# Substitutions in a minibinder against a Streptomyces anti-sigma factor antagonist

The target was an anti-sigma factor antagonist from Streptomyces.

Target sequence: MAVAGGIDYDTCDTLQQTLEITDPSLPRVVVDMRQVTFMDSSGINVLLAAYRAHRGAGGWLRLAGTTGAALRALQIVGLDTVIDCHETVDQALRA

Starting minibinder sequence: QFNKSRKQILDWAELWKAHPEKYKNAKKFAASEIDDKYGAYYRDFLKKVVDAYEDNREEIEKEISQ

All structures and effects on binding described here were computed, and none was measured.

## Tyr41Ser/Phe45Ile

Both substitutions lay in binder helix 3. Tyr41 had touched target Asp40 and hydrogen-bonded to target Ser41, while Phe45 had rested against target Ser41, Ile44, Asn45 and Val77. Predicted affinity decreased sharply from that of the starting design. No reliable binding arrangement emerged, perhaps because the smaller side chains could not cover the same surface.

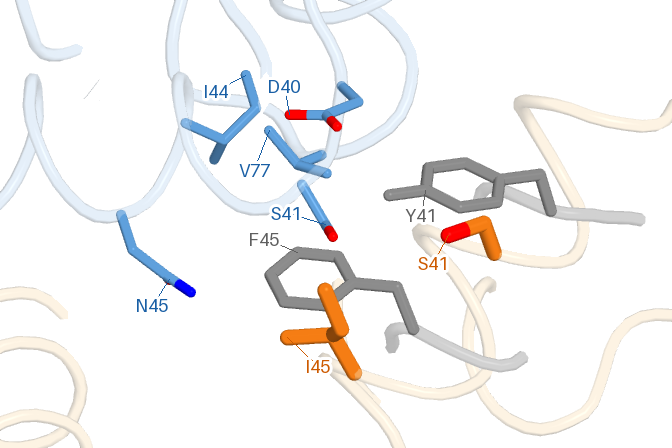
Tyr41Ser/Phe45Ile near target Asp40, Ser41, Ile44, Asn45 and Val77, with old side chains gray, new ones orange and target residues blue. The close-ups each come from a single predicted structure, whose polar contacts are dashed; the text goes by what most predictions agree on, which may be fewer bonds.

## Tyr41Leu/Leu46His

This variant replaced binder Tyr41, the partner of target Asp40 and Ser41, along with Leu46, which had met target Val77 from the same helix. The result was a large predicted loss. The binder's placement became uncertain, and the pair alone could not show which substitution was responsible.

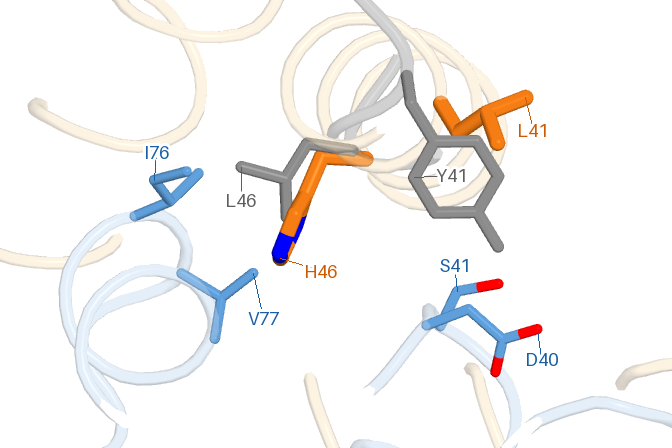
Tyr41Leu/Leu46His beside target Asp40, Ser41, Ile76 and Val77.

## Asp11Glu

In binder helix 1, Asp11 had touched target Leu48 and Ala49 and formed a salt bridge with target Arg52. Lengthening it to glutamate made predicted binding weaker. Glu11 kept these interactions, although binder Tyr41 lost its packing against target Ser41. The local contacts did not explain the loss, but the shorter acid may have fitted better.

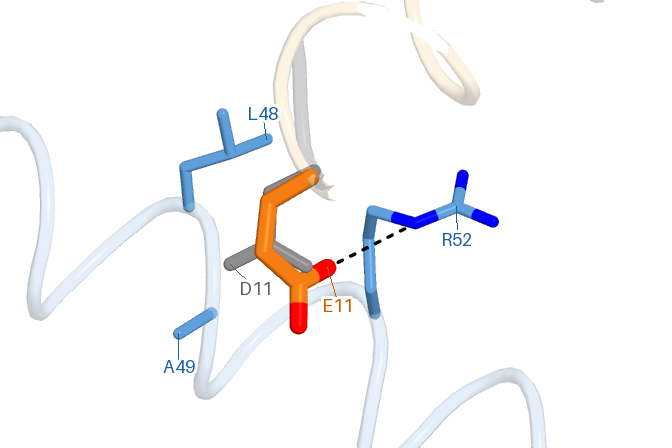
Asp11Glu with target Leu48, Ala49 and Arg52.

## Gln8Asp/Trp12Glu

Two acids entered binder helix 1. Gln8 had touched target Asn45, and Trp12 had hydrogen-bonded to that residue while lying among target Ile44, Leu48, Val77 and Leu79. The predicted effect was strongly negative, with no dependable model of the complex. Burying a charge in a hydrophobic patch was a likely cost, although Gln8Asp may have contributed.

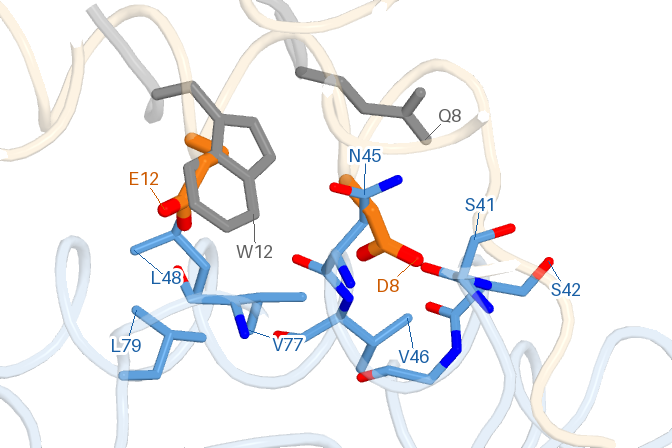
Gln8Asp/Trp12Glu laid onto the earlier design's pose, near target Asn45, Leu48, Val77 and Leu79.

## Trp12Val/Lys22His

Binder Trp12, on the target's hydrophobic patch, was changed together with Lys22 in helix 2, which had touched target Gly78 and Val82 and hydrogen-bonded to target Thr81 and the Gly78 backbone. Predicted binding was much weaker. The new contacts could not be established, but valine was probably too small to fill in for the indole ring. Neither substitution was tested alone.

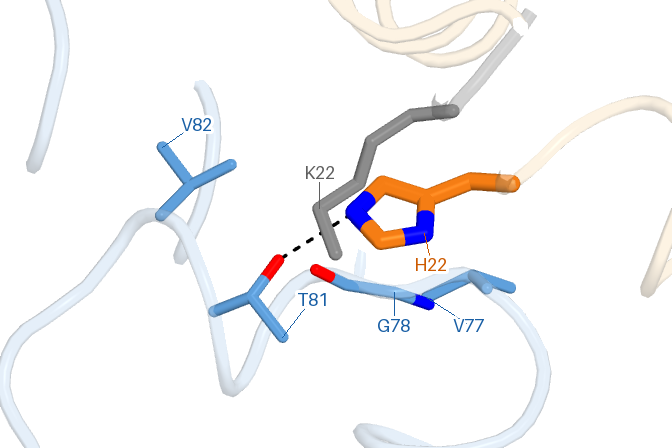
Lys22His beside target Val77, Gly78, Thr81 and Val82.

## Trp16Phe/Tyr42Phe

Trp16, in binder helix 1, had made no lasting contact with the target. Tyr42, in helix 3, had touched target Ile44, Ala73 and Ile76 and hydrogen-bonded to the backbone of target Met39. The pair was computed to be highly unfavorable and left the binding mode unresolved. Losing the tyrosine hydroxyl may have removed an anchor, or shrinking Trp16 may have disturbed the binder's own fold.

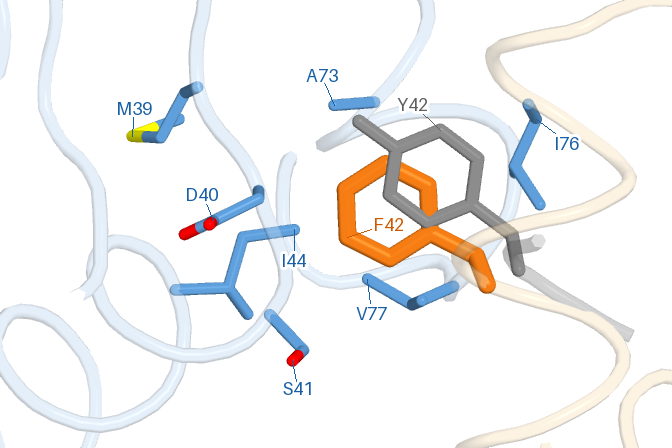
Tyr42Phe among target Met39, Ile44, Ala73 and Ile76.

## Gln8Asn/Tyr41Gly

Binder Gln8, next to target Asn45, was shortened, and binder Tyr41 gave up the side chain that had met target Asp40 and Ser41. Predicted affinity decreased. Asn8 still reached target Asn45, but Gly41 made no persistent contact, and binder Phe45 lost touch with target Ile44. The missing ring was a plausible cause, though not an isolated one. This milder loss also suggested that removing Tyr41 did not fully account for the earlier large ones.

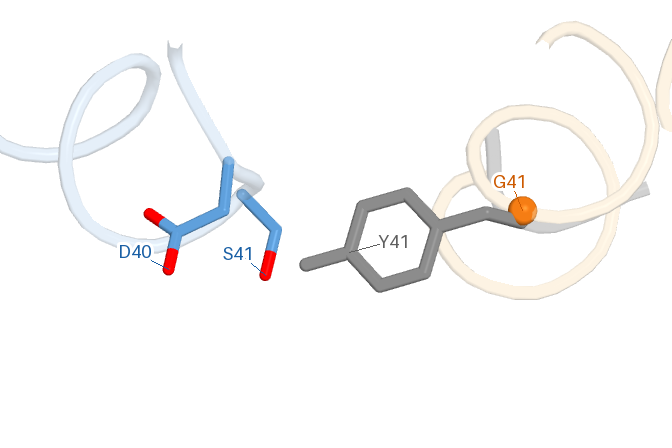
Tyr41Gly opposite target Asp40 and Ser41.

## Trp12Tyr

Binder Trp12, which had contacted target Ile44, Asn45, Leu48, Val77 and Leu79, was exchanged for another aromatic residue. A large predicted loss followed, and the binder could not be placed with confidence. Aromatic character was apparently insufficient, and the site seemed to require the size, shape or hydrogen-bond geometry of the indole.

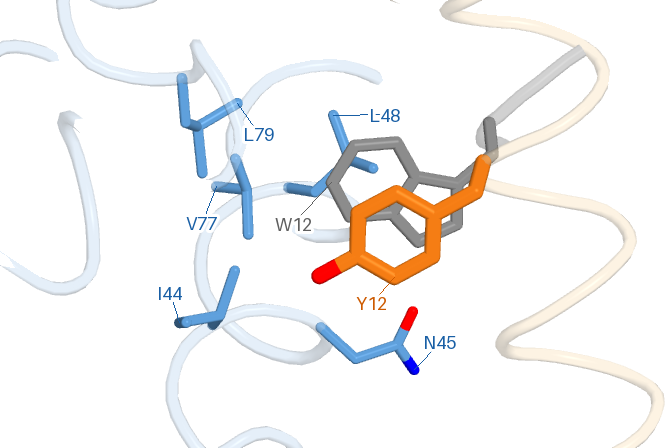
Trp12Tyr with target Ile44, Asn45, Leu48, Val77 and Leu79.

## His19Arg

Arginine replaced His19, a binder loop residue that had leaned on target Val82. Predicted affinity was essentially unchanged, and the substitution was not kept. Arg19 preserved that contact and added a hydrogen bond to the backbone of target Thr81, while binder Leu15 lost contact with target Leu79. These changes may have offset each other.

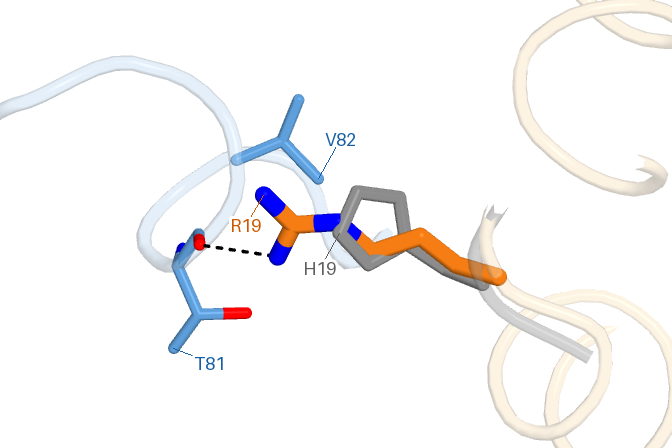
His19Arg next to target Thr81 and Val82.

## Phe45Arg

Binder Phe45, whose ring had covered target Ser41, Ile44, Asn45 and Val77, became arginine. Predicted binding was far weaker, and no trustworthy pose was found. A flexible, charged side chain was probably a poor match for this partly hydrophobic surface.

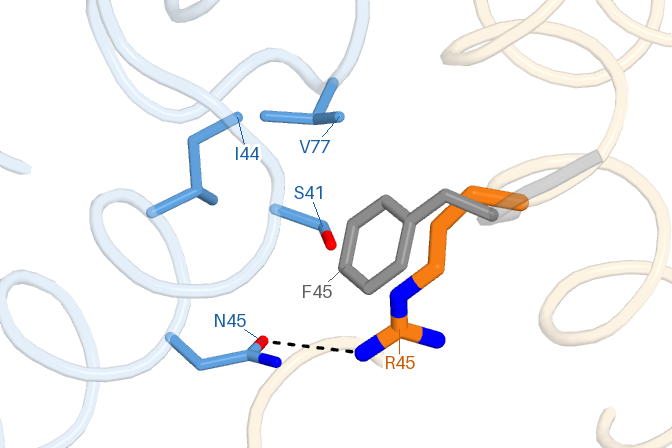
Phe45Arg facing target Ser41, Ile44, Asn45 and Val77.

## Leu15Asp/Tyr41Arg

Charged residues replaced binder Leu15, which had touched target Leu79 and Val82 from helix 1, and binder Tyr41, beside target Asp40 and Ser41. Predicted affinity decreased greatly. The complex was too uncertain to yield contacts. Aspartate against nonpolar side chains was a likely penalty, but its effect could not be separated from that of Tyr41Arg.

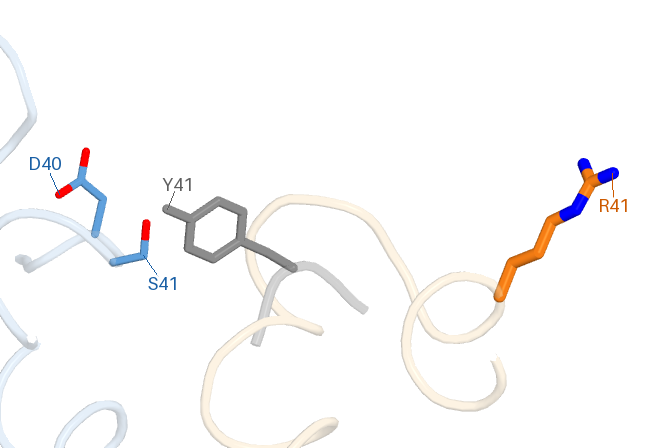
Tyr41Arg laid onto the earlier design's pose, beside target Asp40 and Ser41.

## Leu46His

Here binder Leu46, the neighbor of target Val77, became histidine with no accompanying change. This was computed to be strongly unfavorable, leaving the binder without a well-defined position. Leu46His was therefore sufficient for a large loss like that of Tyr41Leu/Leu46His, probably because a polar ring suited this nonpolar contact poorly.

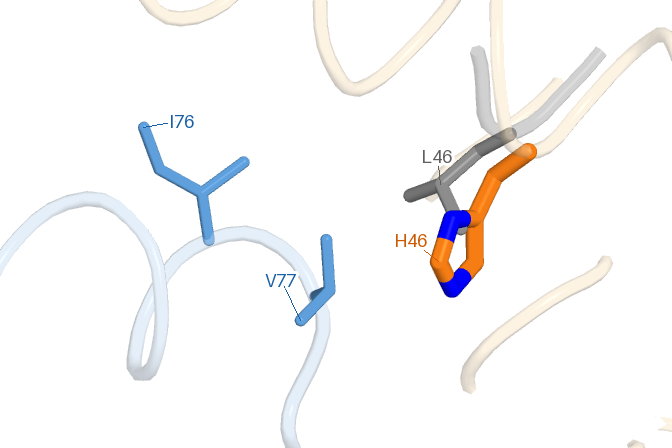
Leu46His near target Ile76 and Val77.

## Asp11Lys

This substitution reversed the charge of binder Asp11, which had paired with target Arg52 beside target Leu48 and Ala49. The predicted effect was severely negative, and the starting sequence remained the best design so far. No reliable contacts could be assigned, but lysine presumably turned an attraction to the arginine into a repulsion.

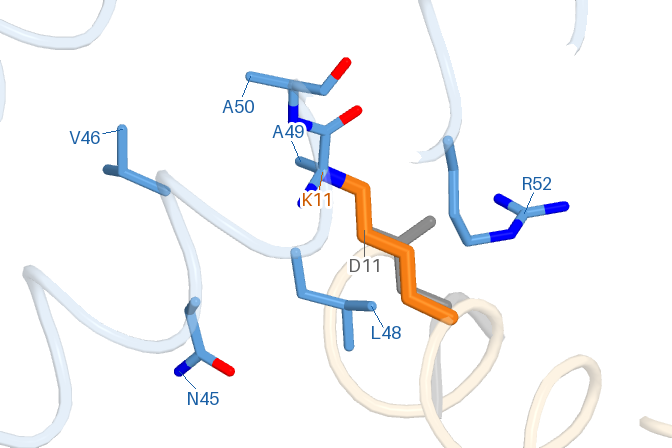
Asp11Lys laid onto the earlier design's pose, near target Leu48, Ala49 and Arg52.

## Glu14Trp/Gly39Asp

Glu14, in binder helix 1, had lain against target Arg52 in a salt bridge, whereas Gly39, in helix 3, had lacked a regular target partner. Replacing both gave a large predicted gain, and this variant became the best design so far.

Trp14 spread across target Tyr51, Arg52 and Arg55, while Asp39 formed a salt bridge with target Arg72 and touched target Ile76. Binder Gln8 gained a hydrogen bond to target Asn45. Packing was lost between binder Asp11 and target Arg52, and between binder Phe45 and target Ile44.

An indole offers a broad face to tyrosine and arginine side chains, and replacing glycine can steady a helix in addition to supplying a charge partner. Either substitution, or both, could have produced the gain.

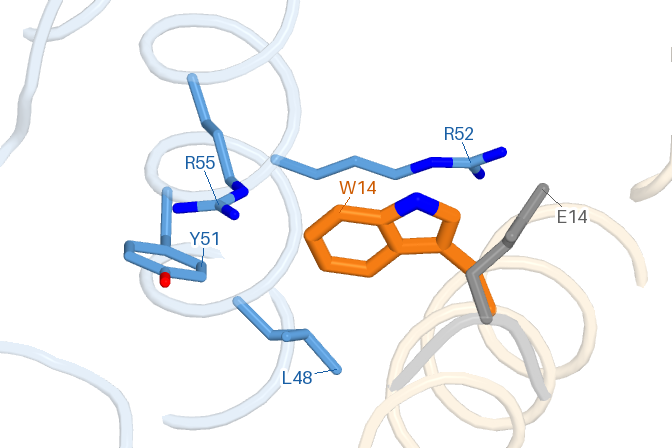
Glu14Trp with target Leu48, Tyr51, Arg52 and Arg55.

## Ala18Glu

With Glu14Trp/Gly39Asp carried forward, glutamate replaced Ala18, a residue of binder helix 1 with no stable target contact. The predicted effect was neutral, so alanine stayed. Glu18 formed a salt bridge with target Arg55, but such pairs often barely repay the cost of displacing water and ordering side chains.

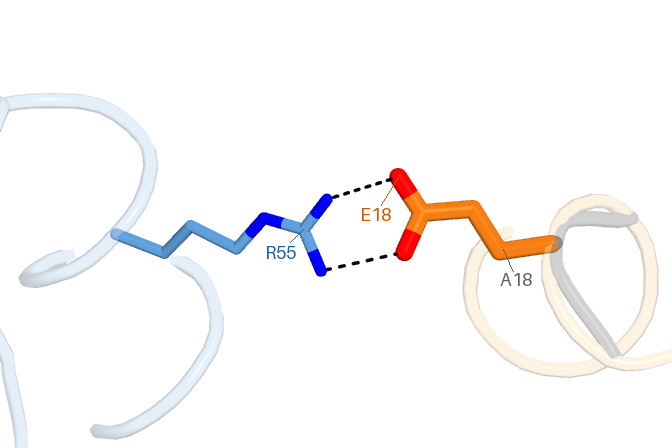
Ala18Glu beside target Arg55.

## Lys22Ile

Isoleucine replaced binder Lys22, which had touched target Gly78 and Val82 and hydrogen-bonded to target Thr81 and the Gly78 backbone. Predicted affinity increased, and the substitution joined Glu14Trp/Gly39Asp in the best design so far. Ile22 retained only the packing against target Gly78, so the contacts did not explain the gain. A less flexible, uncharged side chain may have been cheaper to hold at the interface.

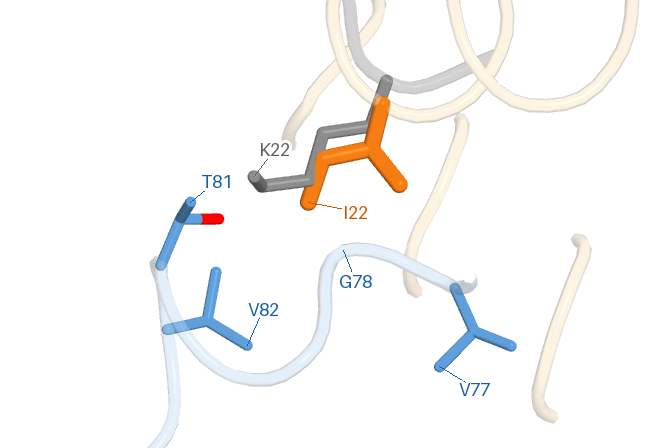
Lys22Ile near target Val77, Gly78, Thr81 and Val82.

## Ala18Glu in the Ile22 background

Binder Ala18, still without a consistent target partner, was again changed to glutamate. Predicted binding was about as strong as before, and the change was not retained. The salt bridge to target Arg55 reappeared, again with no evident net benefit.

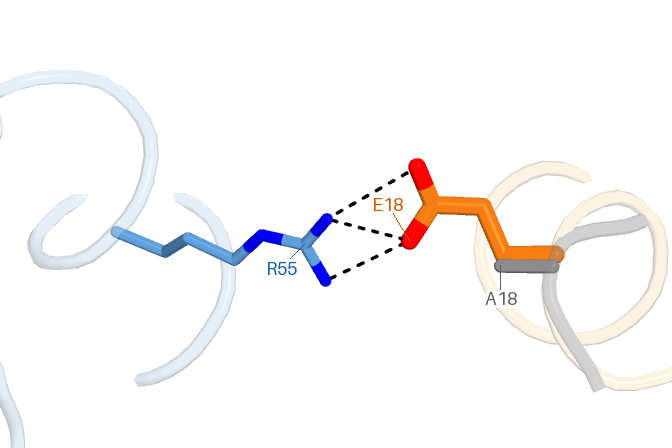
Ala18Glu and target Arg55.

## Lys48Ser

Serine replaced Lys48 in binder helix 3, where the lysine had not steadily engaged the target. Predicted affinity held about level, and lysine was kept. Ser48 did not engage the target either, which probably explained the indifference.

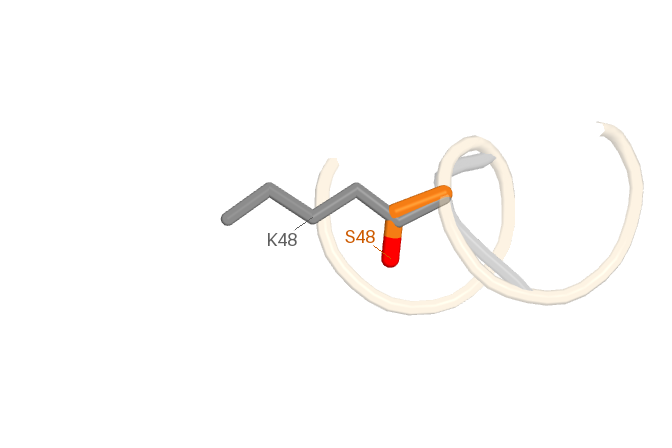
Lys48Ser, with no target residue close enough to be drawn.

## Ala18Glu/Lys48Ser

This variant combined the substitutions at binder Ala18 and Lys48, neither of which had maintained a target contact. There was no clear predicted gain or loss, and the best design so far stood. Glu18 paired with target Arg55, and binder Leu46 gained contact with target Ile76, but these additions apparently counted for little.

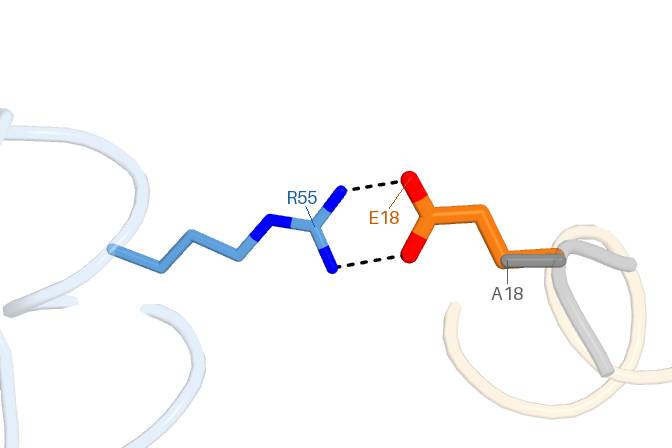
Ala18Glu in the double variant, next to target Arg55.

## Glu14Trp/Lys22Ile/Gly39Asp

The best design overall carried these three substitutions. Its predicted binding was far stronger than that of the starting design, and its interface was modelled with confidence.

Final sequence: QFNKSRKQILDWAWLWKAHPEIYKNAKKFAASEIDDKYDAYYRDFLKKVVDAYEDNREEIEKEISQ

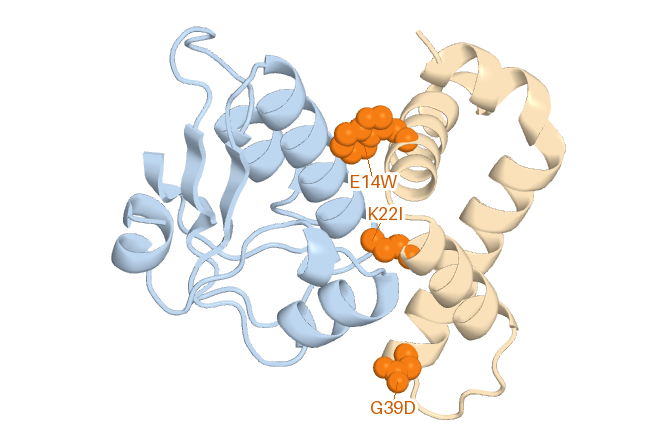
The whole final complex, with the target pale blue, the binder pale orange and the side chains that differ from the start as orange spheres.

## What the predictions favored for this target

In binder helix 1, the predictions favored tryptophan at position 12, covering target Ile44, Leu48, Val77 and Leu79 and hydrogen-bonding to target Asn45. Beside it they favored the short acid Asp11, paired with target Arg52. In binder helix 3, they favored nonpolar Phe45 and Leu46 around target Val77. Binder Gln8, Leu15, Tyr41 and Tyr42 also appeared worth preserving, with the tyrosines supplying both packing and hydrogen bonds, although that evidence came only from paired substitutions.

Around this core, predicted affinity rose with the combination of binder Trp14, against target Tyr51, Arg52 and Arg55, and binder Asp39, opposite target Arg72. It rose further with binder Ile22 beside target Gly78.

The predictions argued against a smaller side chain at binder position 12, a longer acid or a positive charge at 11, and charged or polar replacements at 45 and 46. Extra polar contacts from binder positions 18 and 19 left predicted binding about the same, so a new salt bridge or hydrogen bond was not by itself a sign of a better design.